User: Which surface does this minibinder cover on its target, a molybdopterin binding motif from Halorhodospira halochloris?

Target: MVHDEATLQERAMQLGKLLESRGACMAVAESCTGGLLSKVLTDIPGASSWFERGLIVYSNAAKQQLLGVPEELLEDYGAVSQPVAEALAAGLLERAPVDYTVAITGVAGPSGGSMGKPVGTVWVARASAAGVMAQRLQLNGDRQAIRLGSAAAAIDALLSA

Starting binder: RRSRLDTREEFKRHIQKAKNAVRQRRDDLERSGDGSLSEEERERMLRFIRYLMERFQSVIDSR

Co-folded model of the target and the binder:
Amino acid sequence: MVHDEATLQERAMQLGKLLESRGACMAVAESCTGGLLSKVLTDIPGASSWFERGLIVYSNAAKQQLLGVPEELLEDYGAVSQPVAEALAAGLLERAPVDYTVAITGVAGPSGGSMGKPVGTVWVARASAAGVMAQRLQLNGDRQAIRLGSAAAAIDALLSA
Amino acid sequence: RRSRLDTREEFKRHIQKAKNAVRQRRDDLERSGDGSLSEEERERMLRFIRYLMERFQSVIDSR
């Protein structure tokens, strides 16, 4: 699937309307997207009524310090993994006064891939009163395409919640 | 926040359901005879699942 900023903004607008209808707020934790998800969400006029915060937890230290991800999880599974993605989403739900959180961690490339986690490997997790869950994606394309697809998947995870 | 899932008691009940779902993942893992996981891998997963339960309890306690 091909994503650009316009398709992300359409998704963000749909998500904002959904959250407003529920009287709900959200927060995000971003790694490989570098702020793109937060930017797209805040492009929507009125986002301050449903978007509470975005954290860019780009390093392992930031994941630990800002969202309480245990060092052992990062050592055992690596930053791009289901346990770390879920820990990011749950840690954010614990710390932010919101109803929904979503977290993204992945390998955007062009370097940094490995045999078990090639470039394009992305984990998206969400946490809420319904629980915590994560999904693994294998995205194609260059660094920009992977970042755009990651942001789209994060928005979609909340649209289906 | 004035209507449905923002009442404090309703939110807590829903978060408790989320914690229970995480507890089910622990129980399923403990019951599993899956030979594809080493003892160390199983122990790591159990620690992680316990960590998640603690996070949801913390949400309950703080709200």

Expert: Mainly a helical face, including target L73, E86, A90, L93 and E94, and the adjoining stretch from A129 to V132. The binder's second helix supplies most contacts, helped by its first. All structures and outcomes here come from computation, not experiment.

User: Is the mutant with binder edits K17->A and A21->G an improvement or a regression?

Expert: A predicted improvement, and it becomes the baseline. Neither first-helix position holds a steady target contact before or after. Binder R63 gains contact with target P97, but the link to either edit is unclear.

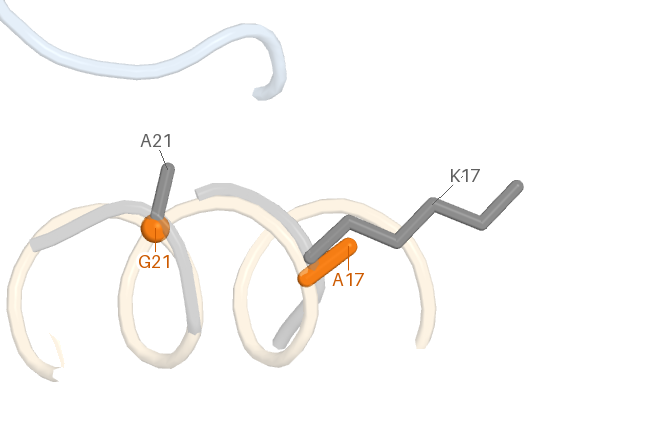
K17->A and A21->G, with old side chains gray and new ones orange; target residues, blue in close-ups, are too distant to appear. Here and below, any dashes link polar atoms that lie close in one sampled model; some don't hold up in repeat predictions, and the text doesn't count them.

User: Is the I15->V, A18->V and R25->W mutant predicted to bind weaker than the baseline, or stronger?

Expert: Much weaker, by prediction, with no reliable pose. In the baseline's first helix, I15 rests on target A129, A18 grazes that loop, and R25 forms a salt bridge with target E86. Tryptophan cannot replace that charge pairing, though any of the edits could be responsible.

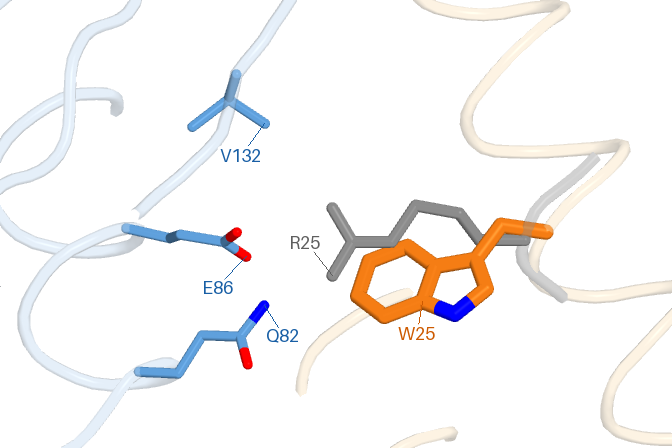
R25->W overlaid on the baseline pose, near target Q82, E86 and V132.

User: Could R4->I, R47->M and F56->Y cost the binder some of its predicted grip?

Expert: Yes, the predicted grip loosens. Binder loop position 4 stays free, and second-helix position 47 trades a glancing contact with target D76 for others with E72 and L73. On that helix, Y56 keeps phenylalanine's contacts with target G131 and V132, reaches L93, and hydrogen bonds to the S128 and G131 backbone. Added bonds do not guarantee a better mutant.

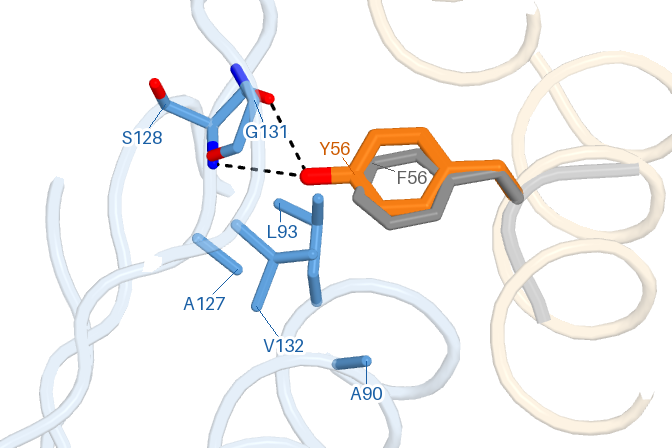
F56->Y among target A90, L93, S128, G131 and V132.

User: Is F11->T expected to strengthen, weaken or preserve binding?

Expert: Weaken it, by this estimate. First-helix F11 only brushes target D99, and threonine makes no steady contact. Binder L52 gains target V132, while binder R63 loses P97. The large ring may help support the binder's own fold.

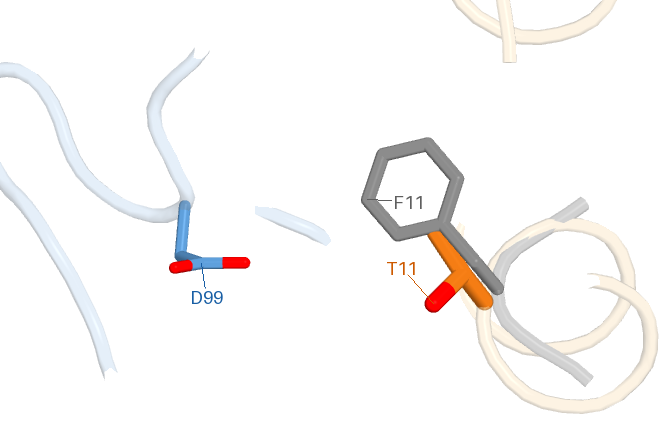
F11->T beside target D99.

User: Do R4->T, L5->K and M45->V make the binder less effective?

Expert: Yes, far less in the prediction, which finds no dependable placement. Binder loop residues R4 and L5 have no steady contacts to lose, but second-helix M45 lies against target Y77, with a backbone hydrogen bond. Shorter, branched valine might disturb that fit, though its effect is not isolated.

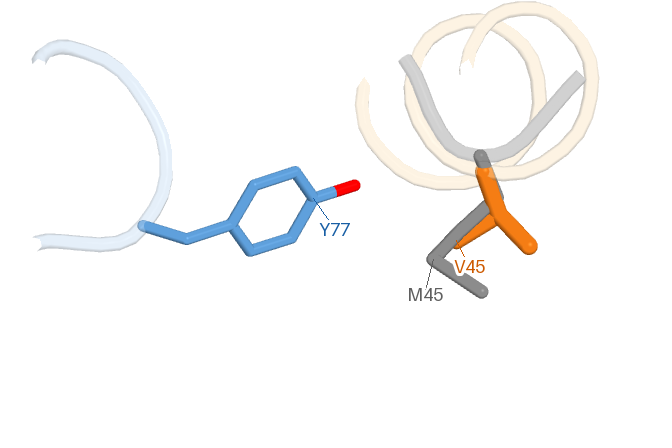
M45->V beside target Y77.

User: Is the S3->T, I15->V and R55->K mutant an improvement or a regression?

Expert: A large predicted regression. Binder loop position 3 stays free, and V15 still meets target A129. Second-helix K55 keeps arginine's contact with target A90 and salt bridge to E94, but sits near positive R95. Binder L52 loses target E86 and R63 loses P97, while F11 and L52 gain other contacts. Charge repulsion may contribute, but the cause is unresolved.

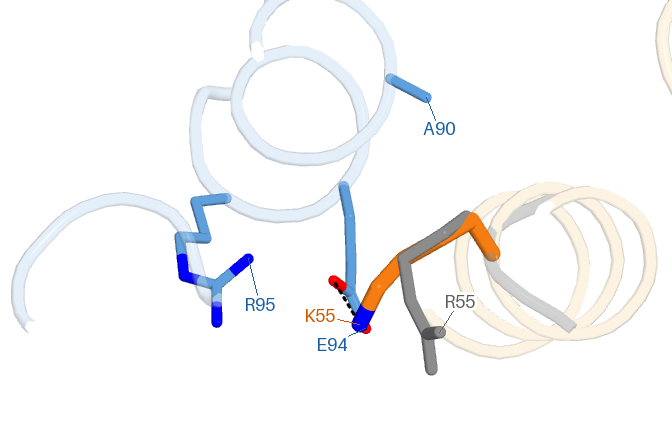
R55->K near target A90, E94 and R95.

User: Would the F48->M and F56->T mutant be expected to bind weaker or stronger?

Expert: Far weaker, most likely, as the prediction cannot settle on a pose. Both edits remove second-helix rings: F48 covers target L73, P83 and E86, and F56 covers G131 and V132. Flexible methionine and small, polar threonine probably fill those surfaces less well.

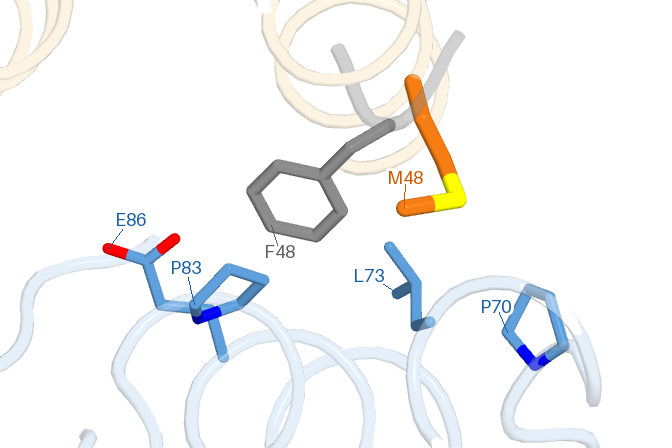
F48->M near target P70, L73, P83 and E86.

User: Could H14->I with F56->Y loosen the modelled grip?

Expert: Yes, the predicted grip loosens sharply, leaving no trustworthy pose. First-helix H14 normally touches target A129, close to binder F56's site. The earlier tyrosine mutant keeps a pose, so losing histidine may add to the damage, although the accompanying edits differ.

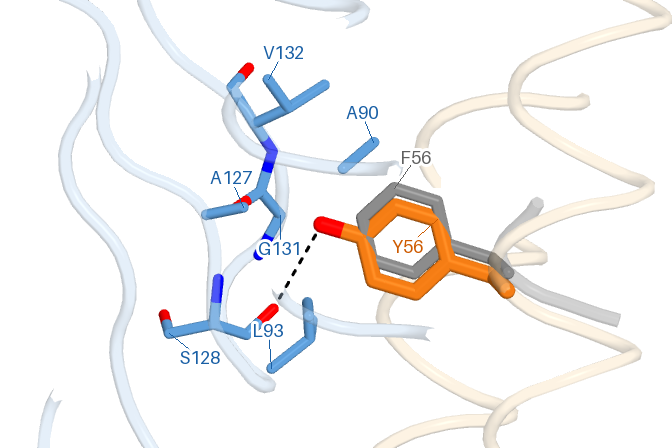
F56->Y near target L93, S128, G131 and V132.

User: What is your estimate for R1->K, L5->F and F56->I?

Expert: Predicted binding weakens greatly, and the placement is uncertain. Binder loop residues R1 and L5 have no steady target contact. That casts suspicion on isoleucine replacing the flat ring against target G131 and V132, without proving it.

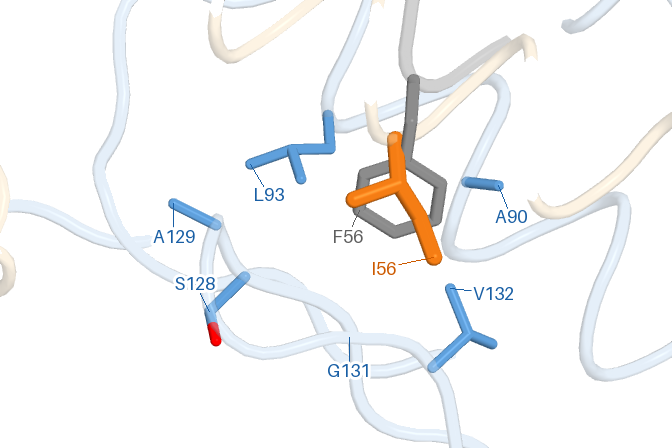
F56->I near target A90, L93, G131 and V132.

User: Does R63->Y make the binder less effective?

Expert: No, it is predicted to be more effective, and becomes the baseline. The binder's terminal arginine touches target P97 and hydrogen bonds to the backbone of L93, A96 and V98, whereas tyrosine makes no steady contact. The pose shifts: binder S3 now hydrogen bonds to target P97's backbone, and binder L5 settles against P97 and V98. Binder I15, R44 and Y51 lose their links to target A129, D76 and G68, respectively. Removing arginine may free this target loop for the binder's opening residues.

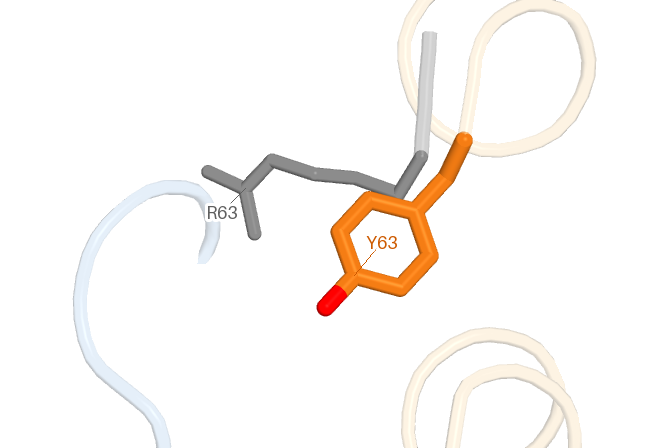
R63->Y with the old binder overlaid on the new pose and no target residue close enough to draw.

User: Is the S3->N, F11->Y and A18->R mutant an improvement or a regression?

Expert: A severe predicted regression, with no convincing pose. In this baseline, binder S3 bonds to target P97, F11 leans on target E94, and A18 skims target L93 and the A129 loop. Arginine may be too bulky for that gap, though the other edits also alter contacting residues.

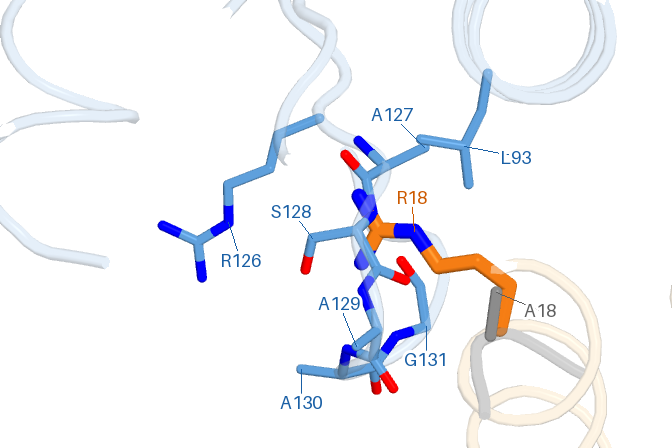
A18->R overlaid on the baseline pose, near target L93 and R126 through G131.

User: Is the L5->F, R42->K and I49->L mutant predicted to bind weaker or stronger?

Expert: Stronger, by prediction, and this mutant becomes the baseline. Binder F5 keeps leucine's contacts with target P97 and V98, a nonpolar patch that plausibly suits a ring. Target D99 loses binder position 5 but gains R4, and binder S3 and H14 lose backbone hydrogen bonds to the target. Second-helix positions 42 and 49 stay out of steady contact, yet may share the credit.

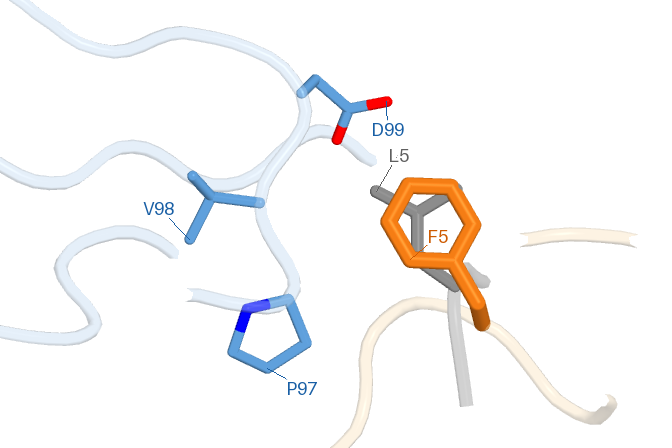
L5->F beside target P97, V98 and D99.

User: Could R1->Q and M45->A cost some of the computed grip?

Expert: No, the predicted grip stays about the same, and the baseline stands. Binder position 1 remains free. M45 now only grazes target Q82, so alanine has little contact to give up.

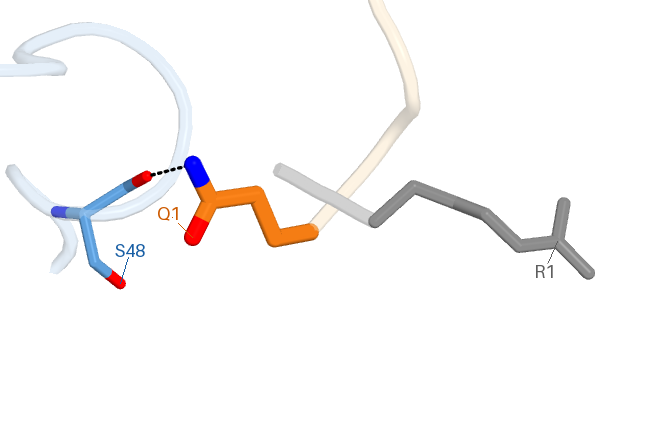
R1->Q near target S48, with the old binder overlaid on the new pose.

User: Are F56->V and V59->A expected to strengthen, weaken or preserve binding?

Expert: They weaken it greatly, by this estimate, and no reliable pose emerges. Binder F56 now nestles among target A90, L93, E94 and V132, while V59, a helical turn away, meets E94. Shrinking both probably hollows out the interface's center.

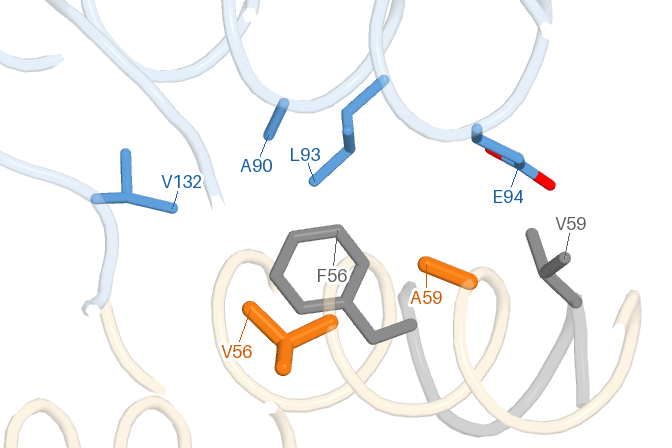
F56->V and V59->A near target A90, L93, E94 and V132.

User: Do S3->G and E54->D make the binder less effective?

Expert: No, it is about equally effective in the prediction, so the baseline stays. Binder position 3 brushes target P97 either way, and second-helix position 54 has no steady partner. Binder R4 gains target C25 without evident benefit.

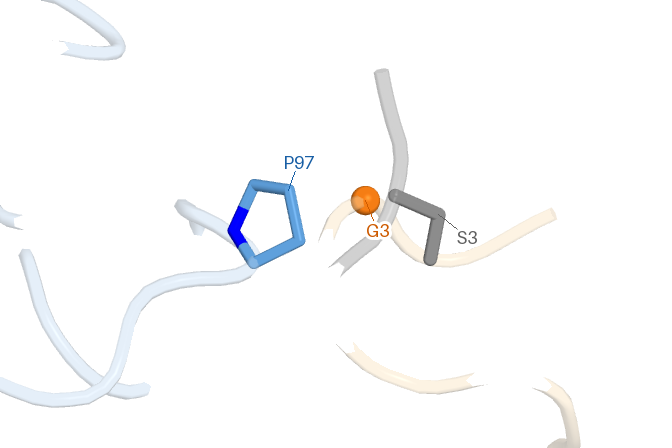
S3->G beside target P97.

User: Is the A17->E, R55->W and V59->G mutant an improvement or a regression?

Expert: A large predicted regression. Binder position 17 touches target A129 either way. W55 lies against target G68, P70, A87 and G91, but gives up arginine's salt bridge to E94 and hydrogen bonds to the L67 and G68 backbone. Binder G59 hardly reaches target E94 and may destabilize its helix. Losing both holds on E94 is a plausible cause.

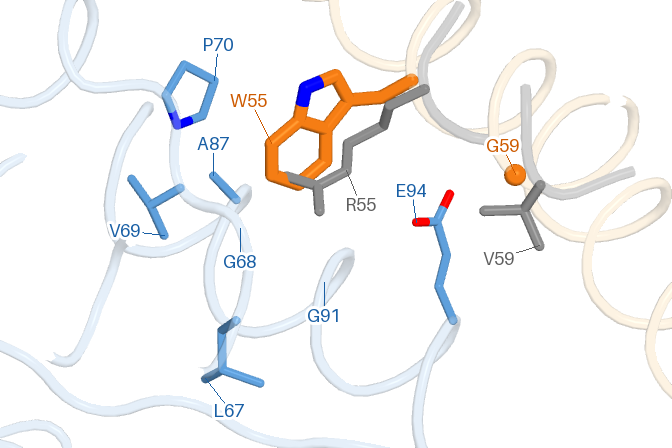
R55->W and V59->G near target L67, G68, P70, A87, G91 and E94.

User: Which design comes out best, and what does this target want?

Expert: The best carries K17->A, A21->G, R63->Y, L5->F, R42->K and I49->L. It has a confidently modelled interface and is predicted to bind far better than the start.

Final binder: RRSRFDTREEFKRHIQAAKNGVRQRRDDLERSGDGSLSEEEKERMLRFLRYLMERFQSVIDSY

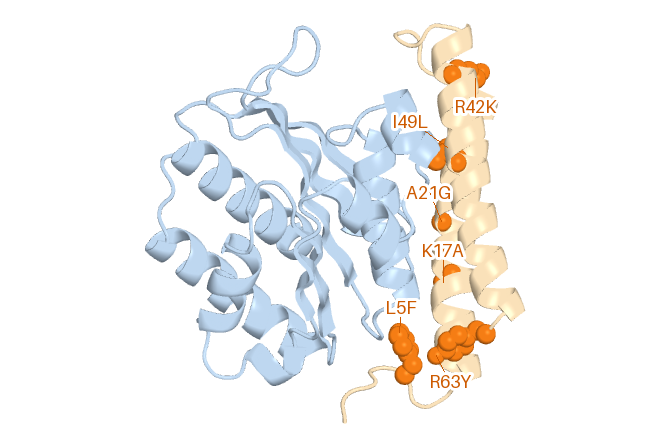
The final complex, target pale blue and binder pale orange, with side chains that differ from the start as orange spheres.

The predictions favor a nonpolar center, with binder F56 against target A90, L93 and V132, binder F48 over target L73 and P83, and bulk at binder F11. Around it, they favor binder arginines pairing with target acids: R25 with E86, R55 with E94, and R4 with D99. Target P97 and V98 suit a hydrophobic residue at binder position 5, in a pose that appears once tyrosine replaces R63. Facing the target's A129 region, they favor keeping binder H14, I15 and a small residue at 18.

They disfavor shrinking the central side chains or replacing R25 or R55, and every mutant altering F56 fares worse, though always with other edits. Binder positions 1, 3, 45 and 54 tolerate the modest or smaller replacements tried on the best design.